The target is an RNA-binding domain-containing protein from Pyrobaculum.

Target sequence: MRVEAVVEVRLTEDKNKVLKALENVFTPTSIEERRGDTGVVLVATCDGSECLEKMRGAIWRQGIQDAARGVISRGIVGEDTVVFSINKQAAYVGVVSFVTEPGESPLGPITFTVRTRDVRQFLDWLAPRTYRGKVYYQAPPPD

Starting nanobody binder, numbered sequentially along the chain: DVQLVESGGGLVQPGGSLRLSCAASESISGYLVMAWYRQGPGEQRELVAVILHDDSTSYADSVKGRFTISRDNAKNMVYLLMSNLRPEDTAVYYCNRPFGGPWGQGTQVTVSS

The predicted pose of the binder on its target:
């Protein structure tokens, strides 16, 4: 499993706060800074399911596994790729809030691209279905 | 922020080819994930092709082997080369960053004999 997270740091933003937002939901092994037109862009990468353990934890604490599964499923491309986005300001306070409509995140979202051999196992691991608010099956970490 | 204008659609016979273009108002460097979507009559908008940060690509099964996404960062352009077109490819095509900004007007592709 390979994960890439991309987030803009607008000229009006504090880069350290945007880094905190990213690190609240993601554990990168590499972060590149690139100059964008509206500021700096952070490109963070990591291999393995460990990258998203913080995000998984937040989704489960918030009790949003079913909603997260619905949103993330719409970002599936082919058999091996998932693309989804979250609100940067919510992430700063440790909350996962998915961006589903244009303009919901005026300072730009954090966009995740996940490459994995088994997208369904990834979904089952990250955002399992619930029954009466409980998780009854915990999928193993994807590859 | 970034405005995207799609073009290059038209009426084409089955088996034909088209190249769609997406002009960005600002720089689209190699760090941005760019995508093409389509919406057929009465259908939900679906993700068709994506080009990732490292220029790797992924495609929906319905278009794999027939469509090619590419970009030219120097020209601020994203392209979708469509070949061997079928009637089921009839749709309005949109480019965007995944959930990045408002949708453009799109470009209509119609495949009919």
């Amino acid at each position: 499993m390979r994960v890439e997270a991309v987030v803009e740091v607008r000229l009006t933003e504090d880069k350290n706060k945007v880094l905190k937002a990213l690190e609240n939901v993601f554990t990168p092994t590499s972060i590149e800074e690139r100059r964008g037109d509206t500021g700096v862009v952070l490109v963070a990468t990591c291999d393995g399911s460990e990258c998203l353990e913080k995000m998984r934890g937040a989704i489960w604490r918030q009790g949003i596994q079913d909603a997260a599964r619905g949103v993330i499923s719409r970002g599936i491309v082919g058999e091996d790729t998932v693309v989804f986005s979250i609100n940067k300001q919510a992430a700063y306070v440790g909350v996962v809030s998915f961006v589903t409509e244009p303009g919901e995140s005026p300072l730009g979202p954090i966009t995740f691209t996940v490459r994995t051999r088994d997208v369904r196992q990834f979904l089952d691991w990250l955002a399992p279905r619930t029954y009466r608010g409980k998780v009854y099956y915990q999928a193993p970490p994807p590859d | 922020d970034v405005q995207l204008v799609e073009s290059g659609g038209g009426l084409v016979q089955p088996g034909g080819s088209l190249r769609l273009s997406c002009a960005a108002s600002e720089s689209i460097s190699g760090y941005l994930v760019m995508a093409w979507y389509r919406q057929g009559p009465g259908e939900q908008r679906e993700l068709v092709a994506v080009i990732l940060h490292d220029d790797s690509t992924s495609y929906a099964d319905s278009v794999k082997g027939r469509f090619t996404i590419s970009r030219d960062n120097a020209k601020n352009m994203v392209y979708l080369l469509m070949s061997n077109l079928r009637p089921e490819d009839t749709a309005v095509y949109y480019c965007n960053r995944p959930f990045g900004g408002p949708w453009g007007q799109g470009t209509q592709v119609t495949v009919s004999s």

All structures and binding changes here are computational predictions that no measurement has confirmed.

## Step 1

Problem: The starting binder has no reliable pose. What do H53R and S58D in CDR2, with P102V in CDR3, do for it?

Solution: The variant underperforms in silico. It also lacks a reliable pose, so contacts offer no explanation.

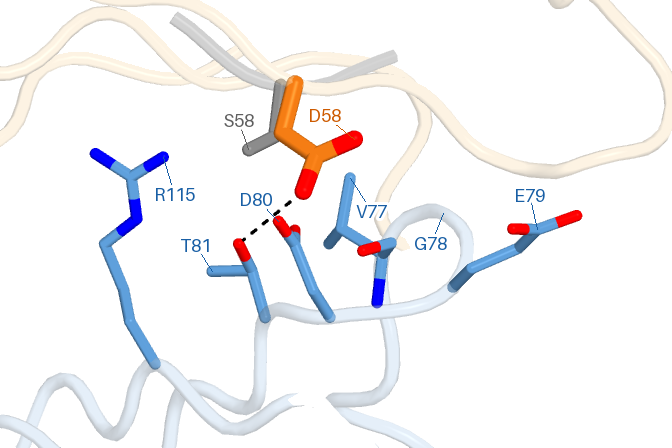
S58D near target V77, D80 and R115, with the old side chain gray, the new one orange and target residues blue. Each close-up shows one of several predicted models, with close polar atoms joined by dashes; the text goes by what most predictions agree on, which may be fewer bonds.

## Step 2

Problem: Still without known contacts, how does the starting binder respond to L32P in CDR1?

Solution: It performs about the same in silico and its placement stays uncertain. The start remains the running best.

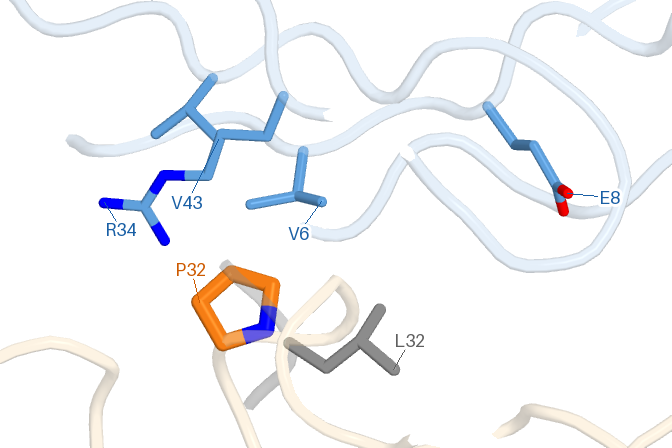
L32P near target V6, E8, R34 and V43.

## Step 3

Problem: What happens when Y31R, Y59D and F99E swap an aromatic for a charge in each CDR of the unplaced binder?

Solution: The trio underperforms in silico, with no dependable pose to show why.

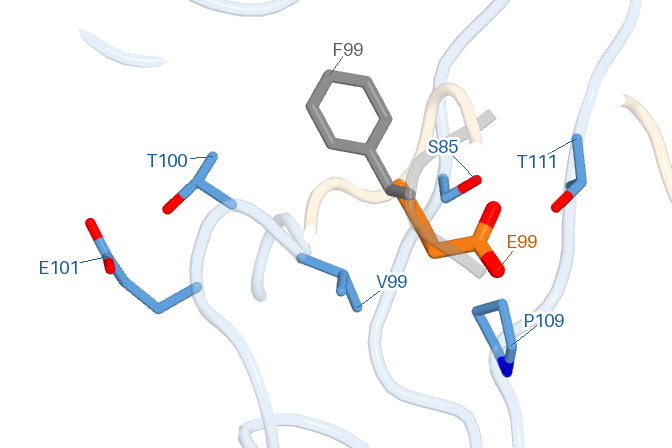
F99E near target S85, V99, T100 and E101.

## Step 4

Problem: How does the starting binder fare with Y31F in CDR1 and G101D in CDR3?

Solution: The pair outperforms it by a wide margin in silico and becomes the running best. A pose emerges: binder F31 rests against target R34 and V41, while binder D101 grazes target P102. Losing the hydroxyl may suit a partly nonpolar patch, but neither substitution is tested alone.

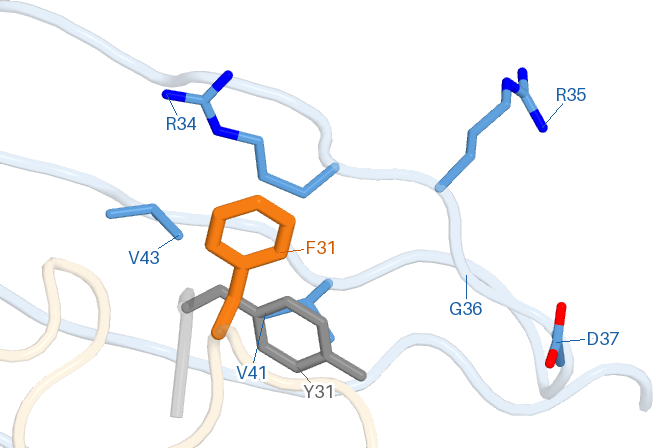
Y31F near target R34, V41 and V43.

## Step 5

Problem: Binder S58 lies against target V77 and T81 and hydrogen-bonds to T81. What does S58A do?

Solution: It outperforms the running best in silico and is kept. Alanine touches both residues without the hydrogen bond, suggesting that a small nonpolar group suits this spot.

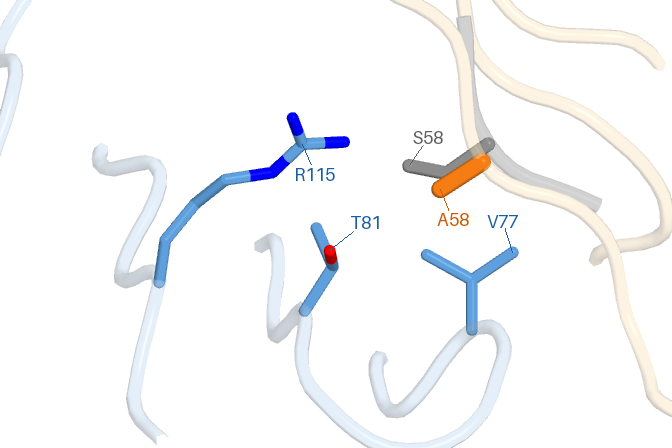
S58A near target V77, T81 and R115.

## Step 6

Problem: Binder A58 contacts target V77 and T81. How does A58K compare?

Solution: Lysine underperforms in silico. It keeps those contacts and forms a salt bridge with target D80, but also approaches target R115. Repulsion and the cost of confining a long charged chain may outweigh the bridge.

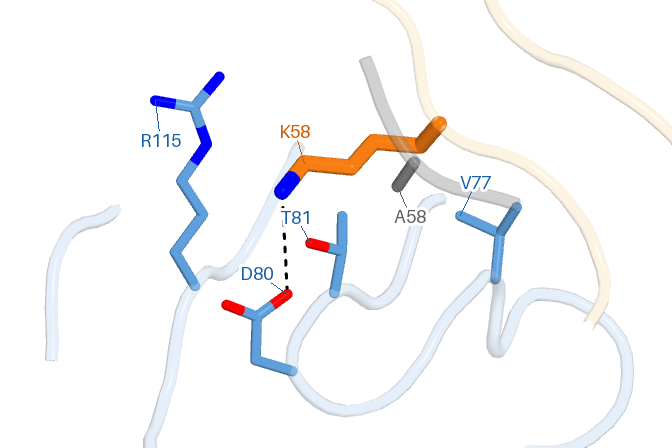
A58K near target V77, D80, T81 and R115.

## Step 7

Problem: Binder L32 meets target R34 and V41, binder L52 meets target T113, and binder G100 grazes target P109. What follows from L32P, L52R and G100A?

Solution: In silico, the set underperforms badly and loses its reliable pose. Arginine near target R115 is a plausible, unisolated cause.

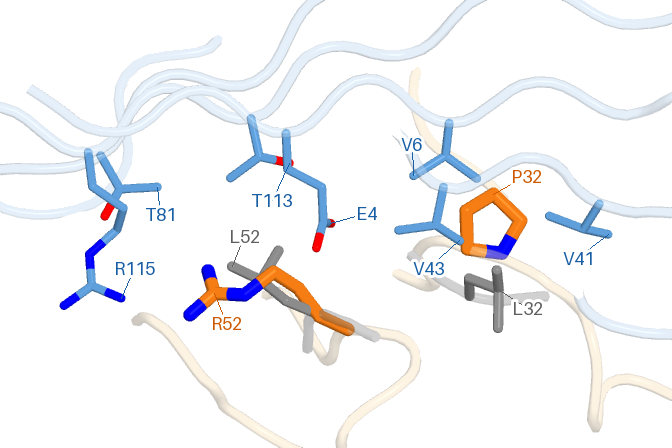
L32P and L52R near target V6, V43, T113 and R115.

## Step 8

Problem: In CDR1, G30 grazes target V41, and L32 meets target R34 and V41. In CDR3, P98 contacts target V83, S85 and T111, and F99 lies along target V99 to E101. What about G30I, L32P, P98V and F99W?

Solution: Together they outperform the running best in silico, and all are carried forward. Binder I30 covers target R34, G36 and V41, while binder P32 sits on target E4, V6 and V43. Binder V98 adds contact with target F84 and a backbone hydrogen bond to target T111, and binder W99 extends to target P102. Broader packing probably helps, though the credit is shared.

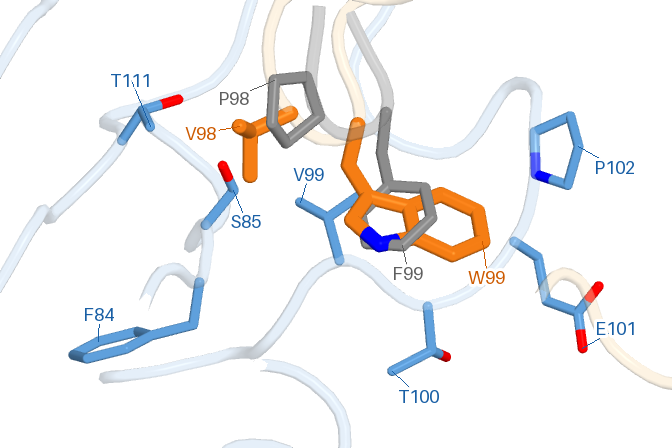
F99W and P98V near target F84, V99, P102 and T111.

## Step 9

Problem: Binder V98 contacts target V83 to S85 and T111, and binder W99 covers target V99 to P102. How do V98N and W99T fare?

Solution: They underperform heavily in silico, leaving no trustworthy pose. These polar replacements probably give up too much nonpolar contact.

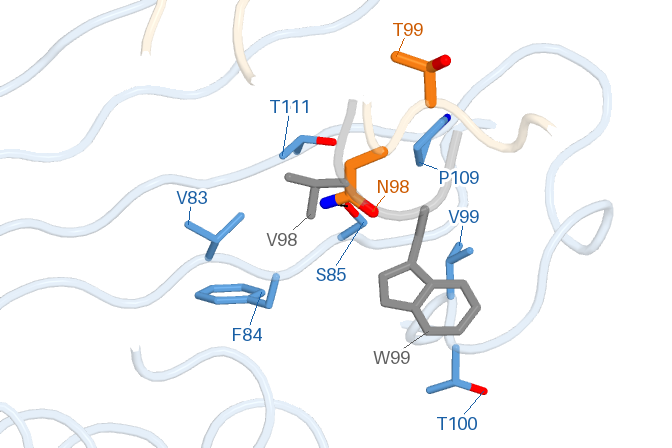
V98N and W99T near target V83, F84, V99 and T111.

## Step 10

Problem: Binder L52 rests on target T113 and R115. What is the effect of L52F?

Solution: This single substitution greatly underperforms in silico. The ring adds target V83, but contacts with target R34, D37 and F84 are lost elsewhere. Its bulk may disturb how the other loops sit.

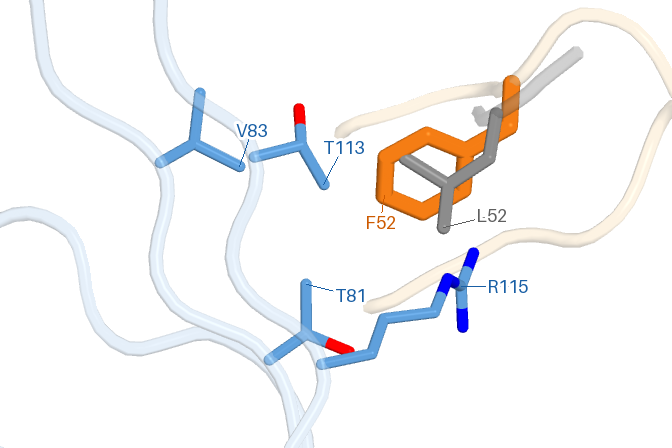
L52F near target V83, T113 and R115.

## Step 11

Problem: Binder A58 touches target V77, binder G100 grazes target P109, and binder D101 now hydrogen-bonds to the backbone of target G103 to S105. What do A58V, G100E and D101E do?

Solution: The variant underperforms severely in silico and cannot be placed reliably. A longer acid at 101 may miss those backbone bonds, though any of the substitutions could be responsible.

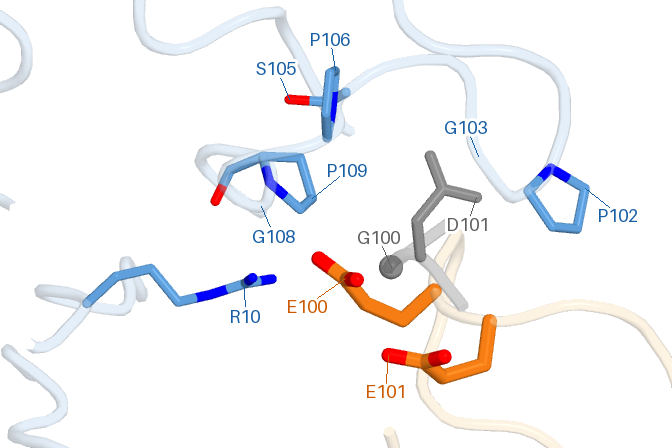
D101E and G100E near target G103, S105 and P109.

## Step 12

Problem: Binder F31 contacts target E8 and V41, and binder V33 grazes target E4 and T113. Binder L52 meets target T113 and R115, and binder A58 meets target V77. How do F31Y, V33L, L52F and A58S compare?

Solution: The combination markedly underperforms in silico. Binder Y31 loses target E8 and binder L33 loses target E4, while positions 52 and 58 keep their partners. L52F and serine at 58 each did worse in single comparisons, so both probably contribute.

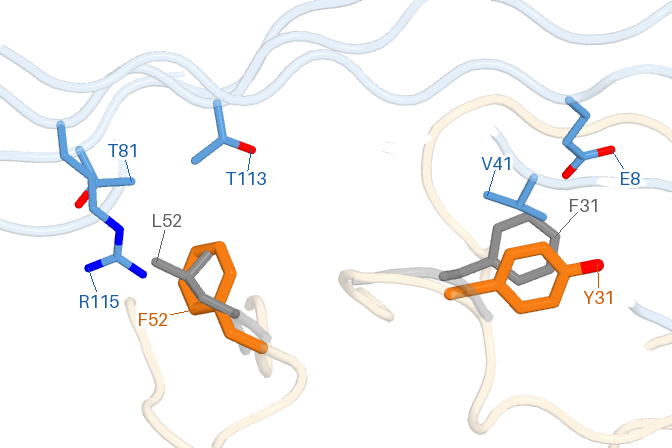
L52F and F31Y near target E8, V41, T113 and R115.

## Step 13

Problem: Binder F31, V33 and V98 have the contacts just described, and binder V50 lies against target V77 and V83. What comes of F31R, V33S, V50W and V98M?

Solution: No credible pose survives, and the design underperforms by far in silico. Crowding at 50 or charge at 31 could be the cause, but the effects cannot be separated.

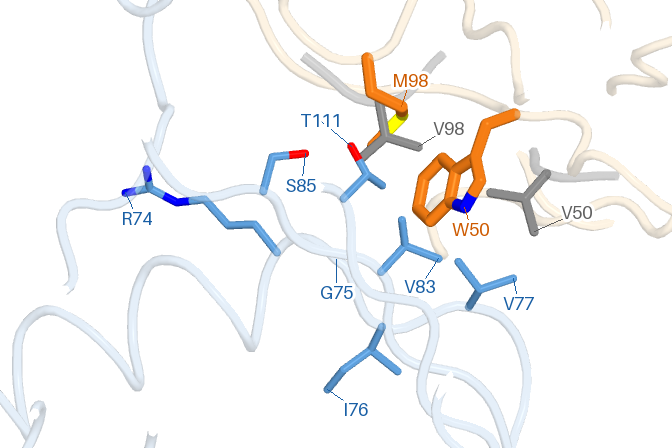
V98M and V50W near target V77, V83 and T111.

## Step 14

Problem: Binder Y59 makes a backbone hydrogen bond with target G78, and binder D101 holds the target's G103 to S105 loop. What do Y59F and D101N change?

Solution: The pair underperforms sharply in silico. Both residues keep those hydrogen bonds, but binder N101 no longer presses against the loop, and contacts with target D37, V77 and F84 fade elsewhere. Aspartate's charge may matter, although Y59F clouds the comparison.

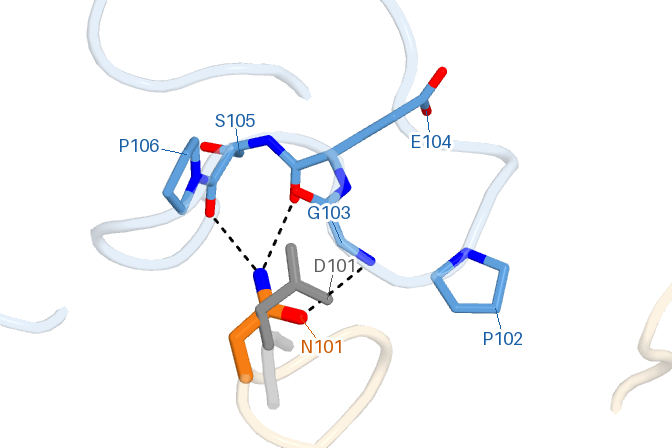
D101N near target G103, E104 and S105.

## Step 15

Problem: With binder L52 on target T113 and R115, what does L52Y do?

Solution: It underperforms in silico. Tyrosine hydrogen-bonds to target T113 but leaves R115, and CDR1 loses contacts with target E8 and R34. As with phenylalanine, the ring seems to unsettle other loops.

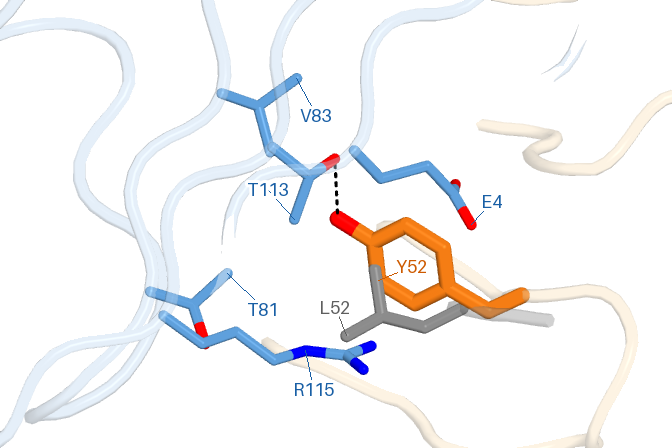
L52Y near target E4, T113 and R115.

## Step 16

Problem: Binder H53 hydrogen-bonds to target E4, binder Y59 pairs its backbone with target G78, and binder G100 grazes target P109. How do H53S, Y59Q and G100A fare?

Solution: They outperform the running best in silico and are all kept. Binder S53 and Q59 preserve those bonds, and binder A100 settles against target P109. That packing may help, but it is not isolated, and backbone bonds to target R34 and T111 are lost.

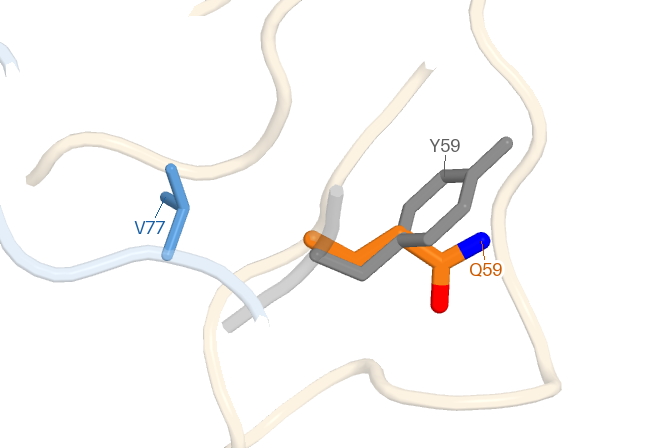
Y59Q near target V77.

## Step 17

Problem: In CDR1, E26 hydrogen-bonds to target T38 beside the like-charged D37, which binder S27 grazes. Binder A100 rests on target P109. What about E26T, S27L and A100N?

Solution: The variant roughly matches the running best in silico and is not kept. Binder N100 adds hydrogen bonds to target E8 and R10, while binder T26 loses target T38 and binder L27 makes no lasting contact. Gains and losses may cancel.

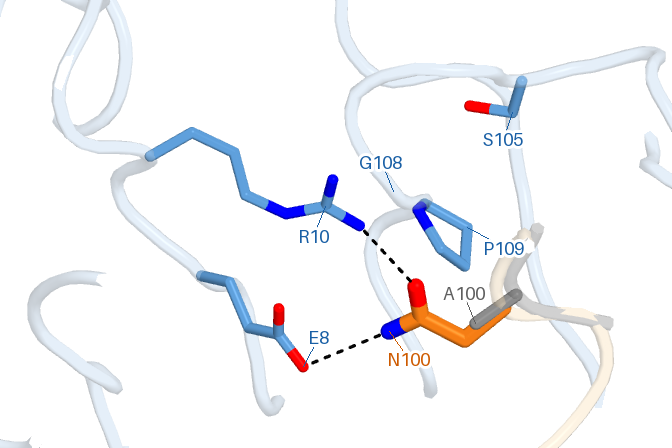
A100N near target E8, R10 and P109.

## Step 18

Problem: Binder F31 meets target E8 and V41, binder L52 meets target T113 and R115, binder S56 grazes target R115, and binder D101 holds target G103 to P106. What results from F31I, L52A, S56F and D101A?

Solution: The set underperforms in silico, and the pose shifts. Binder F56 gains packing on target T81 and R115, but I31, A52 and A101 only brush the target. The new ring apparently cannot offset the lost packing and hydrogen bonds.

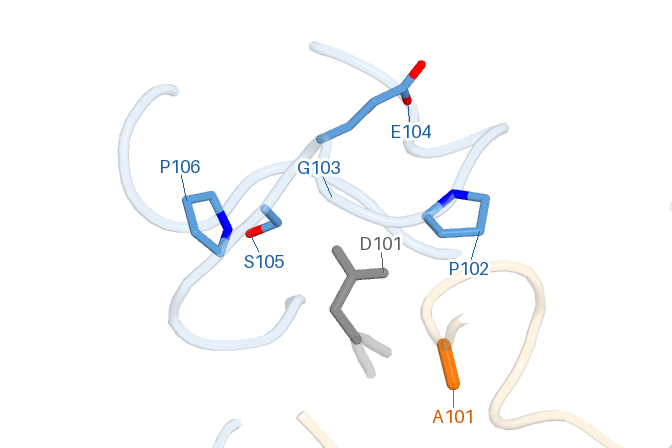
D101A near target P102, G103 and S105.

## What the predictions favor

The overall best comes from step 16 and far outperforms the start in silico. It carries G30I, Y31F, L32P, H53S, S58A, Y59Q, P98V, F99W, G100A and G101D.

Final sequence: DVQLVESGGGLVQPGGSLRLSCAASESISIFPVMAWYRQGPGEQRELVAVILSDDSTAQADSVKGRFTISRDNAKNMVYLLMSNLRPEDTAVYYCNRVWADPWGQGTQVTVSS

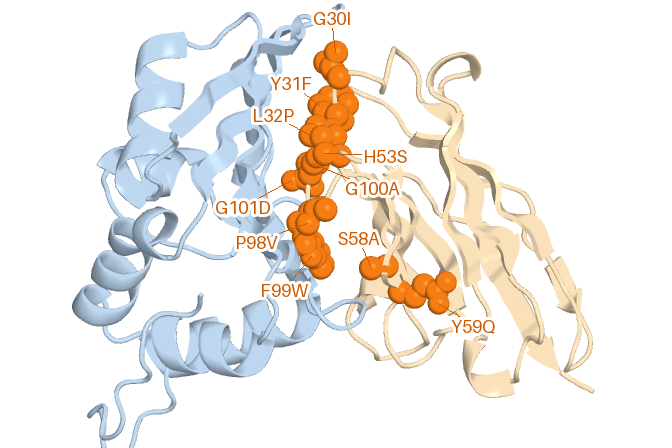
The final complex, with the target pale blue, the binder pale orange and side chains that differ from the start as orange spheres.

The predictions favor nonpolar packing across the target's strands. Binder I30, F31 and P32 cover the patch around target V6, V41 and V43, and binder V50 and V98 cover target V77, V83, F84 and T111. Single substitutions give the firmest preferences: leucine over an aromatic at 52, and alanine over serine or lysine at 58.

At the target's V99 to P109 loop, the favored design has a large aromatic at 99, alanine at 100 and an aspartate at 101 that hydrogen-bonds to the backbone, though this evidence comes from grouped substitutions. Binder D1, D54, K64 and R97 add modelled salt bridges to target R10, R115, E79 and E8, respectively.

The predictions argue against rings at 52, positive charge near target R115, polar residues at 98 and 99 together, and probably replacing binder D101. An added hydrogen bond or salt bridge does not by itself ensure better predicted binding.